Designing a minibinder for a Streptomyces arabinose-binding domain protein

Our target is the alpha-L-arabinofuranosidase B arabinose-binding domain-containing protein from Streptomyces.

Here is the target sequence: MPSPAASPTKGASDPKPAVVQRSVQSANYPDRYWHLSNGYVRLDAIGSGPEQREDSTFTLVKGLANSSCYSFLTSDGTYLRHRSFVLVKQRNDGSSLFQQDATFCARASYSGTVMLESVNYPGYFLRHERFQLKLERYEYSGQYRADSTFRLVEGLA

And here is the starting minibinder: QDMSNEEIERRIKLLQSAPLSENPKTLTPEELKEYRKEYPFALVVPKDKNGNYEIFPSDDPAFKKQ

Structure prediction before any mutation:
């Protein structure tokens, strides 16, 4: 019995390419996400409130210091960058150092997940510790890999 | 070569869908520098305090620079 197919309705306009918005889910704490809090990035459970959902959603853009890597743009126009090995938000000041500190190269990890390597500190990856995001030199351990493994998921906002 | 929003989306999806090799390979820092030019998406992690790295090669062409 042939089912009548629903006829697709053509849209009246062609939208511009959508920005790539993602939340960053911890693989070993799957109920927690990167969450901007007081200028730092925590690993928090995110409820239904629009502010916390906005503060846990980032736009991925071409890396400011490397076009094969990425930078994380926040909703208030700042970027995530490492500073003294802690992940913080800051406005792009145009310096080469800032642009390097804000550029992270996504590496495949376990199936469906990534690790994020600093472009200017090769061998250093973003990881959570005590529910705060930091940049730390790779340790050959299951714990380090678990703490540095994330999923880039649809933005919660 | 320009990384548009569509290309960013495509690379993220490929990176999160591709399997990793179970046979890691060791590279020196100089070999890593060359390897990253060709395989920007592969997992490369420090192996030891001597500055060597482990890579987890994959046959999936998504890890190779287009």
């Amino acid at each position: 019995m042939p089912s009548p197919a629903a006829s697709p309705t053509k849209g009246a306009s062609d939208p511009k390419p959508a920005v790539v918005q993602r939340s960053v889910q911890s693989a070993n704490y799957p109920d927690r996400y990167w969450h901007l809090s007081n200028g730092y990035v925590r690993l928090d459970a995110i409820g239904s409130g629009p502010e916390q959902r906005e503060d846990s959603t980032f736009t991925l853009v071409k890396g400011l210091a490397n076009s094969s890597c990425y930078s994380f743009l926040t909703s208030d126009g700042t970027y995530l960058r490492h500073r003294s090995f802690v992940l913080v938000k800051q406005r792009n000041d145009g310096s080469s150092l800032f642009q390097q500190d804000a550029t992270f190269c996504a590496r495949a990890s376990y199936s469906g997940t990534v690790m994020l390597e600093s472009v200017n500190y090769p061998g250093y990856f973003l990881r959570h510790e005590r529910f705060q995001l930091k940049l730390e030199r790779y340790e050959y351990s299951g714990q380090y890999r678990a703490d540095s493994t994330f999923r880039l998921v649809e933005g919660l906002a | 070569q320009d990384m548009s929003n569509e290309e960013i989306e495509r690379r993220i999806k490929l990176l999160q869908s591709a399997p990793l090799s179970e046979n890691p390979k060791t590279l020196t820092p100089e070999e890593l520098k060359e390897y990253r030019k060709e395989y920007p998406f592969a997992l490369v992690v420090p192996k030891d305090k001597n500055g060597n790295y482990e890579i987890f090669p994959s046959d999936d062409p998504a890890f190779k620079k287009q």

Every structure and outcome that follows comes from computational prediction of the complex, and none has been measured.

We begin by changing the binder's phenylalanine 56 to leucine. In simulations of the complex, this variant binds less favorably than the starting design. Phe56, on the second strand, only grazes the target's Arg145, whereas leucine settles against target Tyr138. Some contacts form nearby, but binder Gln16 loses its backbone hydrogen bond to target Gly112, and binder Leu43 and Phe63 leave target Ala108. Those losses may outweigh the gains, and we keep the starting design.

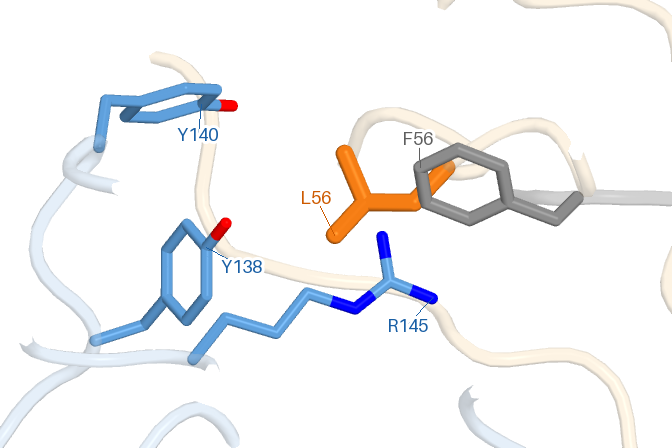
Phenylalanine 56 to leucine, with the old side chain in gray, the new one in orange, and target Tyr138, Tyr140 and Arg145 in blue. Dashes in these pictures mark polar contacts in a single prediction; the discussion ignores those that don't recur across predictions.

The next variant, leucine 43 to isoleucine with phenylalanine 56 to valine, is predicted to bind about equally well. At binder loop position 43, isoleucine keeps the target's Ala108 and Met115 and trades Arg107 for Phe125. Val56, like the leucine before it, rests on target Tyr138. One set of hydrophobic contacts seems to replace another, and neither substitution is kept.

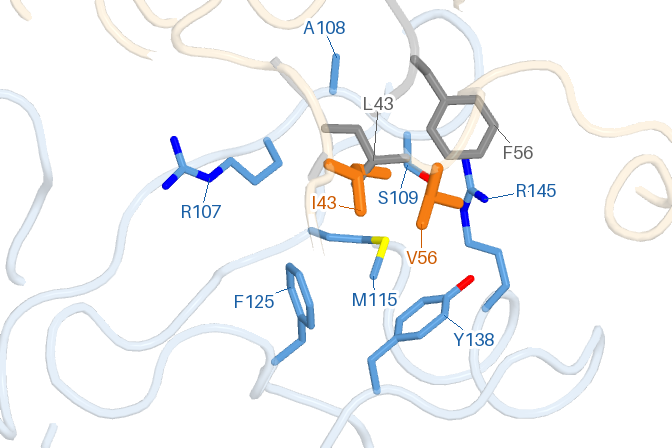
Leucine 43 to isoleucine and phenylalanine 56 to valine, with target Arg107, Ala108, Met115, Phe125, Tyr138 and Arg145.

Here's the takeaway for isoleucine 12 to valine with glutamate 54 to aspartate: predicted binding holds steady. On the binder's first helix, the smaller Val12 still reaches the target's Leu152 but loses Leu60. On the second strand, Asp54 packs against and hydrogen-bonds to target Tyr140, where Glu54 had no lasting contact. The loss and gain may cancel, and we stay with the starting design.

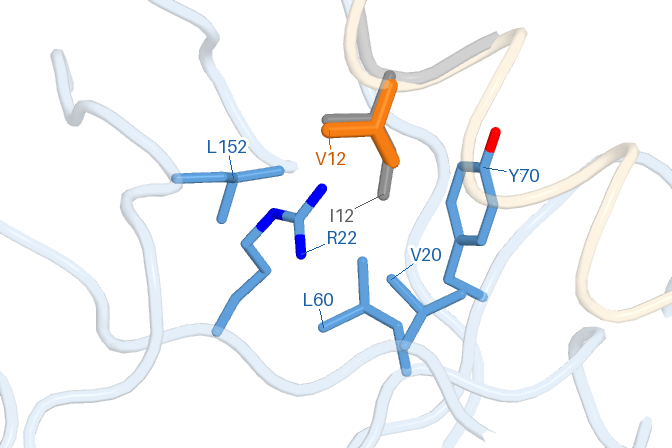
Isoleucine 12 to valine, with target Val20, Arg22, Leu60, Tyr70 and Leu152.

What do arginine 11 to glutamate and leucine 20 to isoleucine do to binding? Together they are predicted to strengthen it. Arg11, on the first helix, only skims the target, but Glu11 makes a salt bridge with the target's Lys62 and a hydrogen bond with its Tyr70. Binder Glu7 also pairs with that lysine, as binder Asp2 lets go. Loop residue 20 shifts from target Ser109 to Ala108. Putting a negative charge beside a lysine is a plausible explanation, though we cannot separate the two substitutions. Both go into the best design so far.

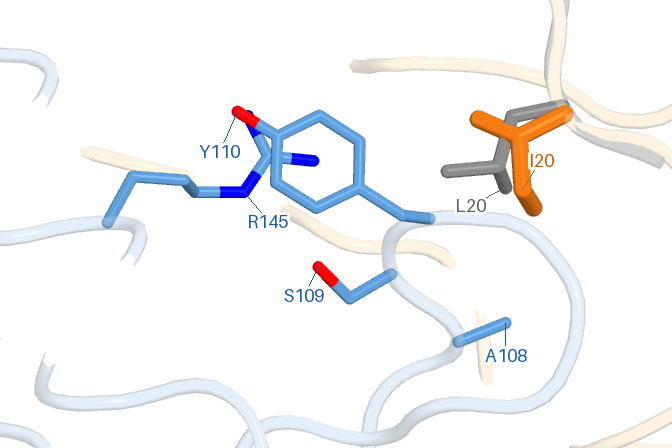
Leucine 20 to isoleucine, with target Ala108, Ser109, Tyr110 and Arg145.

Changing isoleucine 8 to leucine and valine 45 to tyrosine is expected to lower affinity sharply. Binder Ile8 nestles among the target's Val20, Leu60, Val61, Lys62 and Tyr70, while loop residue Val45 lies against target Phe125 and Tyr138. The variant cannot be placed reliably on the target, so we have no new contacts to read. Altered branching at position 8 or a bulky ring at 45 could spoil the fit, and we drop both.

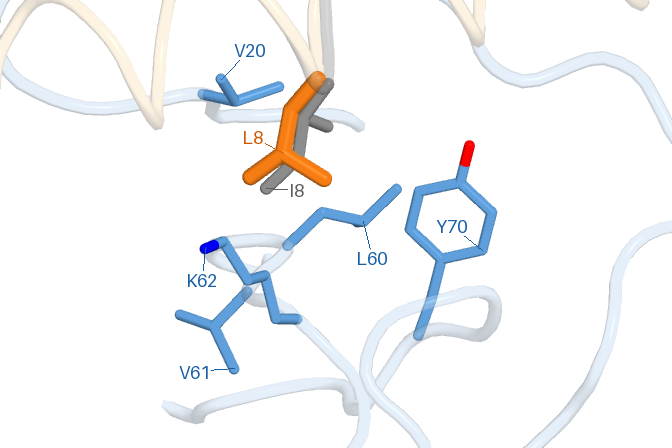
Isoleucine 8 to leucine, with target Val20, Leu60, Val61, Lys62 and Tyr70.

Now take leucine 15 to isoleucine with glutamine 16 to isoleucine. In the modelled complex, this variant binds about as favorably as the best design so far. On the first helix, Leu15 touches the target's Ala106, Arg107, Ala108 and Val114, and isoleucine retains only Ala108. Binder Ile16 stays against target Gly112, but its hydrocarbon side chain cannot make glutamine's hydrogen bond to the backbone of target Leu152. The contacts don't explain why these losses cost so little. Neither substitution is kept.

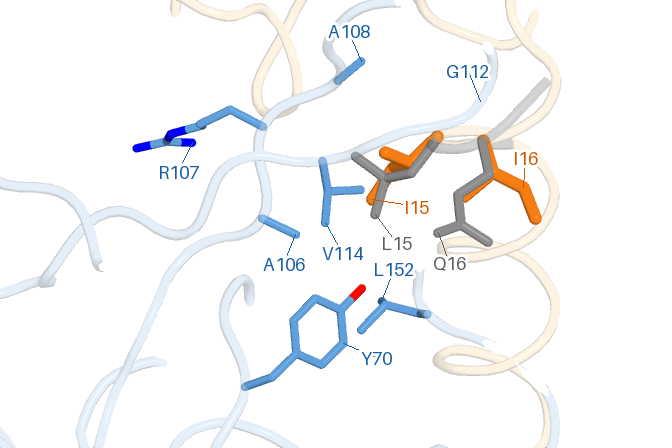
Leucine 15 to isoleucine and glutamine 16 to isoleucine, with target Ala106, Arg107, Ala108, Gly112, Val114 and Leu152.

The phenylalanine 56 to tyrosine variant binds the target far better, according to the prediction. Tyrosine adds just a hydroxyl, and a ring that only brushed the target's Arg145 now packs against it and makes a hydrogen bond. Elsewhere, binder Ile20 gains contact with target Tyr110 and a backbone hydrogen bond to target Ser111. The hydroxyl probably anchors the ring by giving the arginine a polar partner. This becomes the best design so far.

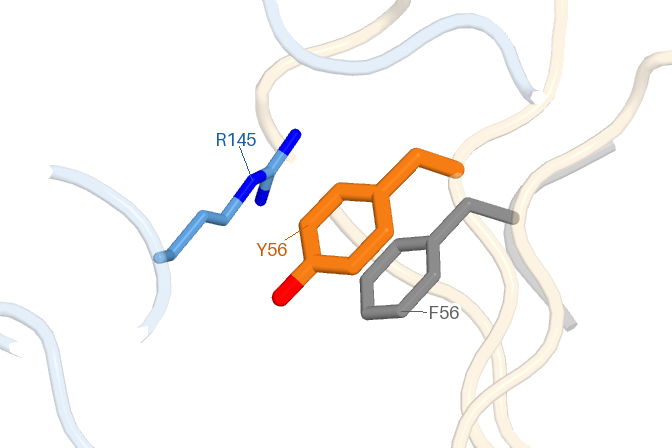
Phenylalanine 56 to tyrosine, with target Arg145.

The takeaway for leucine 15 to valine is that computed binding deteriorates badly. Valine touches the same target residues, Ala106, Arg107, Ala108 and Val114, although contacts shift elsewhere and binder Ile20 loses its hydrogen bond to target Ser111. The shorter side chain may fill this patch less snugly than leucine or isoleucine, but the contacts alone don't account for so large a drop. Leu15 stays.

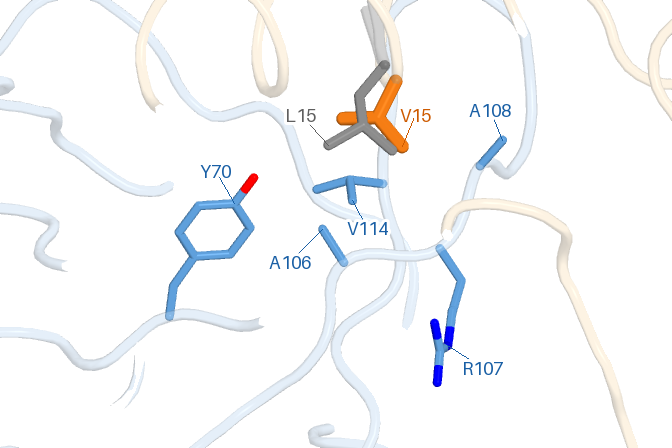
Leucine 15 to valine, with target Tyr70, Ala106, Arg107, Ala108 and Val114.

What valine 44 to isoleucine does to predicted binding is leave it much as it is. This binder loop residue has no persistent contact with the target, and the longer isoleucine only brushes target Phe125. The position seems too peripheral for an extra carbon to matter, so we keep valine.

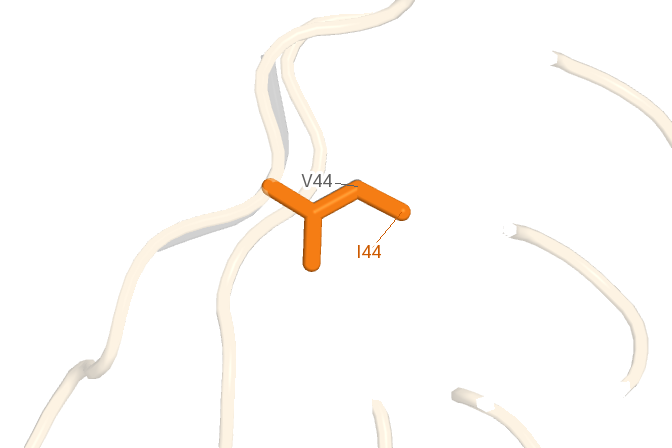
Valine 44 to isoleucine, with no target residue close enough to be drawn.

Changing glutamate 6 to tryptophan and glutamate 11 to isoleucine is expected to lower affinity. Both sit on the first helix. Glu6 rests against the target's Pro17, while the much larger tryptophan merely grazes target Lys16. Ile11 gives up the salt bridge to target Lys62 and the hydrogen bond to target Tyr70. That fits a preference for an acid at position 11, though the tryptophan may share the blame. We keep both glutamates.

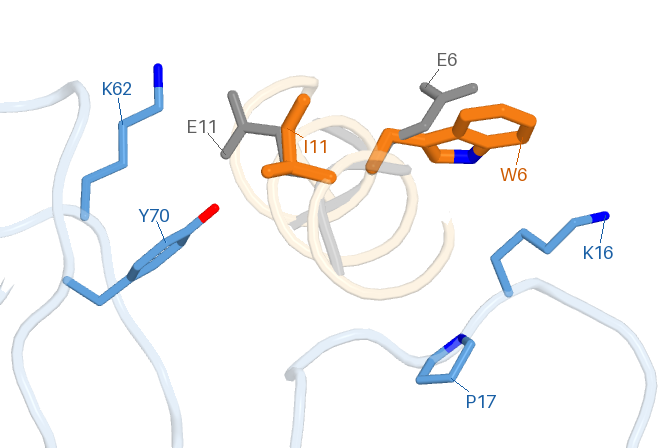
Glutamate 11 to isoleucine and glutamate 6 to tryptophan, with target Lys16, Pro17, Lys62 and Tyr70.

In simulations, the valine 45 to threonine variant binds about as favorably as the best design so far. Threonine has valine's shape, with a hydroxyl in place of a methyl. It holds on to the target's Tyr138 but loses Phe125, and binder Glu54 loses a hydrogen bond to target Tyr140. The similar shape may be why it is tolerated, and the design is left unchanged.

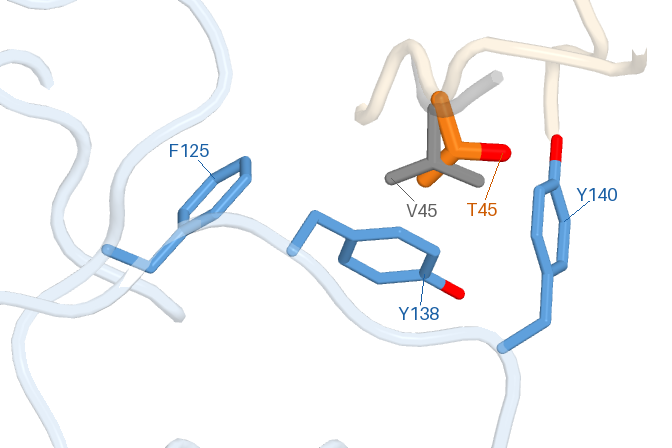
Valine 45 to threonine, with target Phe125, Tyr138 and Tyr140.

The tyrosine 56 to alanine variant is predicted to bind far worse. With ring and hydroxyl gone, the packing and hydrogen bond to the target's Arg145 disappear, leaving only faint contact with that arginine and target Tyr138. This supports the idea that the tyrosine is an anchor, and we keep it.

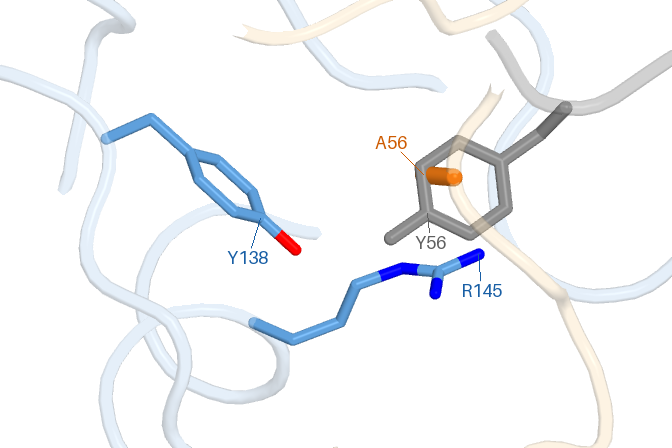
Tyrosine 56 to alanine, with the old binder laid onto the new pose beside target Tyr138 and Arg145.

Here's the takeaway for leucine 43 to histidine with glutamate 54 to glutamine: modelled binding deteriorates severely. Binder Leu43 lies against the target's Arg107, Met115 and Phe125, while histidine touches only Ala108. Binder Gln54 loses glutamate's packing and hydrogen bond to target Tyr140. A polar ring may suit the greasy methionine and phenylalanine poorly, but either substitution could be responsible, and both are discarded.

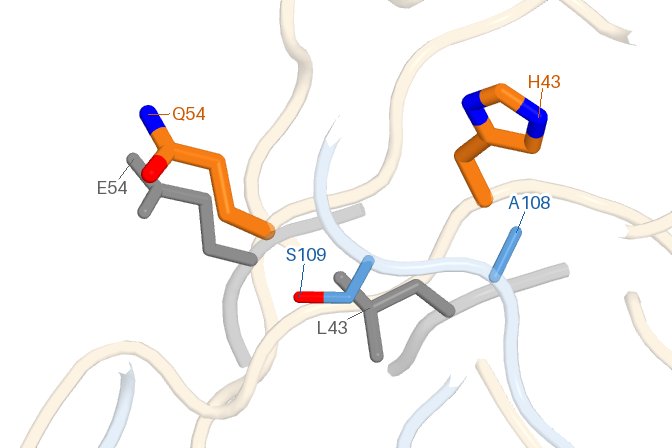
Leucine 43 to histidine and glutamate 54 to glutamine, with the old binder laid onto the new pose beside target Ala108 and Ser109.

What does valine 45 to threonine do when paired with aspartate 48 to asparagine? The pair is predicted to strengthen binding. Thr45 gives up the target's Phe125, keeps Tyr138, and now touches and hydrogen-bonds to Tyr140. Binder Asn48 also leans on Tyr140, where aspartate had no stable contact, and the backbone of binder Pro46 hydrogen-bonds to it, while Glu54's bond is lost. The loop appears to gather around this target tyrosine. Since threonine alone made little difference, asparagine seems to tip the balance, by itself or with threonine's help. Both join the best design so far.

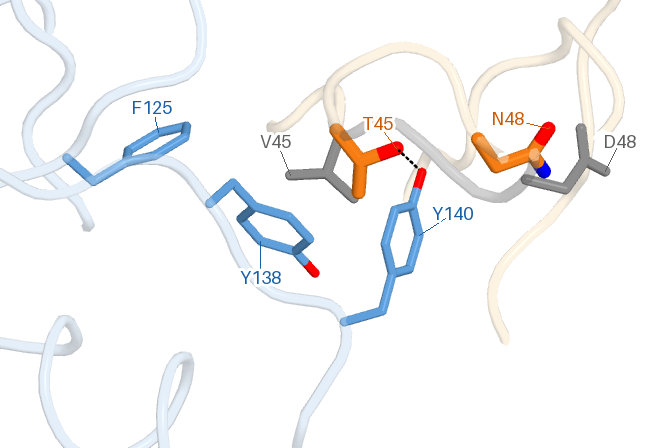
Valine 45 to threonine and aspartate 48 to asparagine, with target Phe125, Tyr138 and Tyr140.

Changing phenylalanine 41 to tyrosine and glutamate 54 to arginine is expected to lower affinity greatly. The backbone of loop residue Phe41 hydrogen-bonds to the backbone of target Ala108, and with tyrosine that contact vanishes. Binder Arg54 hardly reaches target Tyr140, against which glutamate packed. A displaced loop or the reversed charge could be the cause, and we take neither substitution forward.

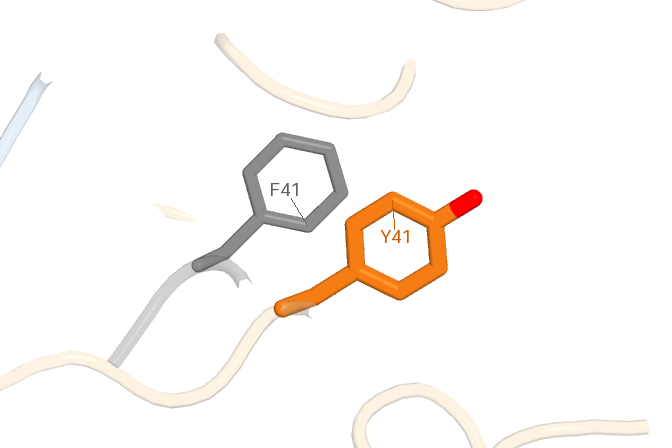
Phenylalanine 41 to tyrosine, with the old binder laid onto the new pose and no target residue close enough to be drawn.

In the modelled complex, the glutamine 16 to asparagine variant binds less favorably than the best design so far. The shorter amide still hydrogen-bonds to the backbone of the target's Leu152, but no longer packs against target Gly112, Val114 or Leu152. Farther along the helix, binder Asn5 loses its hold on target Ala18 and Val20. Glutamine's extra carbon may help seat the helix, so Gln16 stays.

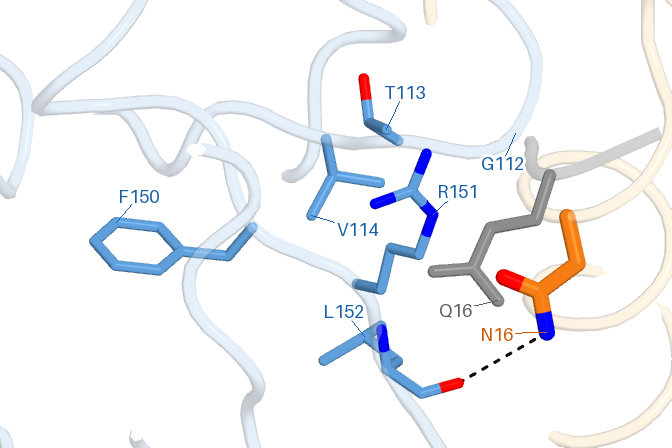
Glutamine 16 to asparagine, with target Gly112, Val114 and Leu152.

The variant with asparagine 5 to leucine and glutamate 54 to arginine binds far worse, by prediction. Near the start of the first helix, Leu5 touches the target's Ala18, Val19 and Val20, but cannot make asparagine's hydrogen bond to the Ala18 backbone. Binder Arg54 again only skims target Tyr140. A new salt bridge from binder Glu22 to target Arg145 apparently doesn't compensate. Arginine 54 has now featured in two large predicted losses, which makes it suspect, although both involve another substitution. We keep Asn5 and Glu54.

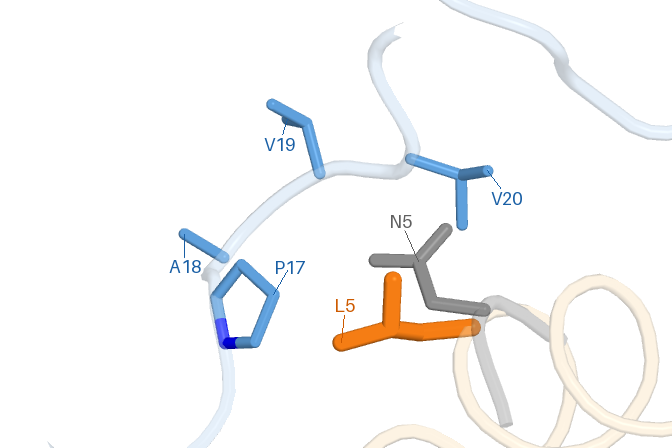
Asparagine 5 to leucine, with target Pro17, Ala18, Val19 and Val20.

For leucine 15 to glutamate, the predicted outcome is a large loss of affinity. The binder no longer finds a reliable position on the target. Leucine covers a mostly nonpolar patch formed by target Ala106, Arg107, Ala108 and Val114, and burying a charge there is probably costly, even beside an arginine. We retain leucine.

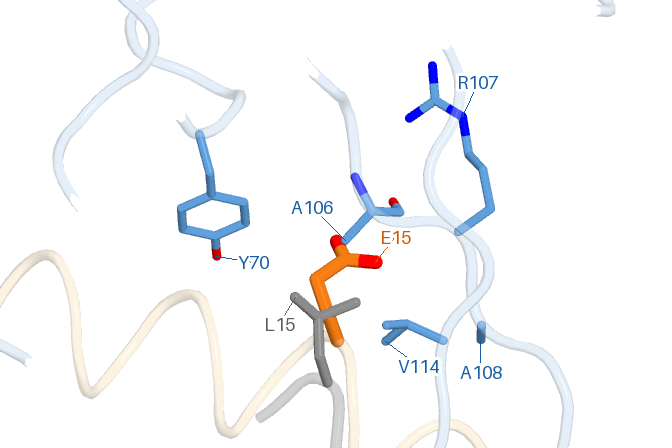
Leucine 15 to glutamate, with target Tyr70, Ala106, Arg107, Ala108 and Val114.

In simulations, the variant with leucine 15 to valine and isoleucine 20 to proline binds far less favorably than the best design so far. Val15 again keeps leucine's partners. Pro20 loses isoleucine's contacts with the target's Ala108, Tyr110 and Ser111, including the backbone hydrogen bond. Proline restricts the backbone and lacks an amide hydrogen, which may disrupt this loop, but valine alone was already very damaging in the predictions, so proline's share is unclear. Neither is kept.

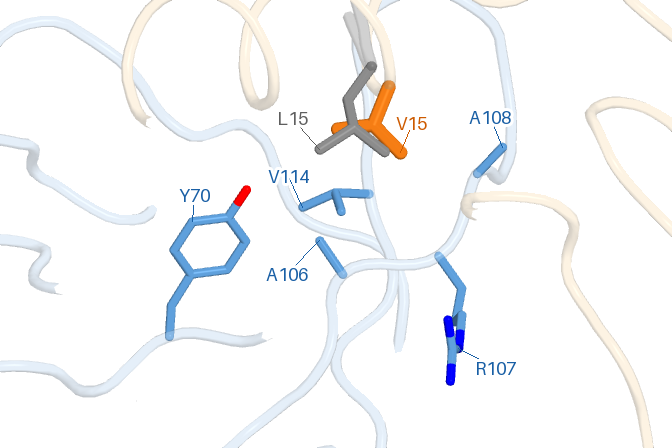
Leucine 15 to valine, shown among target Tyr70, Ala106, Arg107, Ala108 and Val114.

The best design overall carries arginine 11 to glutamate, leucine 20 to isoleucine, valine 45 to threonine, aspartate 48 to asparagine and phenylalanine 56 to tyrosine. It is predicted to bind far better than the starting design, with a confidently modelled interface.

Here is its sequence: QDMSNEEIEREIKLLQSAPISENPKTLTPEELKEYRKEYPFALVTPKNKNGNYEIYPSDDPAFKKQ

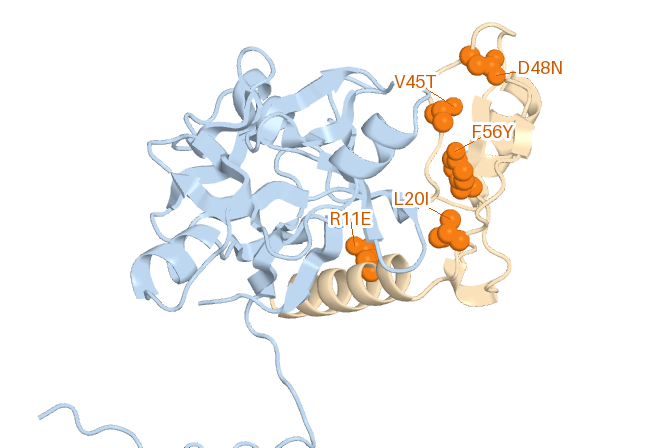
The whole final complex, with the target in pale blue, the binder in pale orange, and side chains that differ from the start as orange spheres.

So what does this target want from a binder? Along the first helix, the predictions favor hydrophobic side chains at positions 8, 12 and 15, with Ile8 in the patch around target Leu60 and Tyr70, and Leu15 over target Ala106, Ala108 and Val114. Polar residues flank them. Binder Glu7 and Glu11 sit by target Lys62 and Tyr70, binder Glu9 pairs with target Arg22, and the amides of binder Asn5 and Gln16 reach the target's backbone.

Beyond that helix, the clearest predicted preference is tyrosine at position 56, offering both a ring and a hydroxyl to target Arg145. The favored design also has aliphatic side chains at 20 and 43, backbone hydrogen bonds from positions 40 and 41 to target Arg107 and Ala108, and small, neutral polar residues at 45 and 48 around target Tyr140.

The predictions argue against valine or glutamate at binder position 15, asparagine at 16, and leucine or alanine at 56. Leucine at 5 or 8, tryptophan at 6, isoleucine at 11, proline at 20, tyrosine at 41 or 45, histidine at 43, and glutamine or arginine at 54 deserve caution too, though each fares poorly only as part of a pair and is untested alone.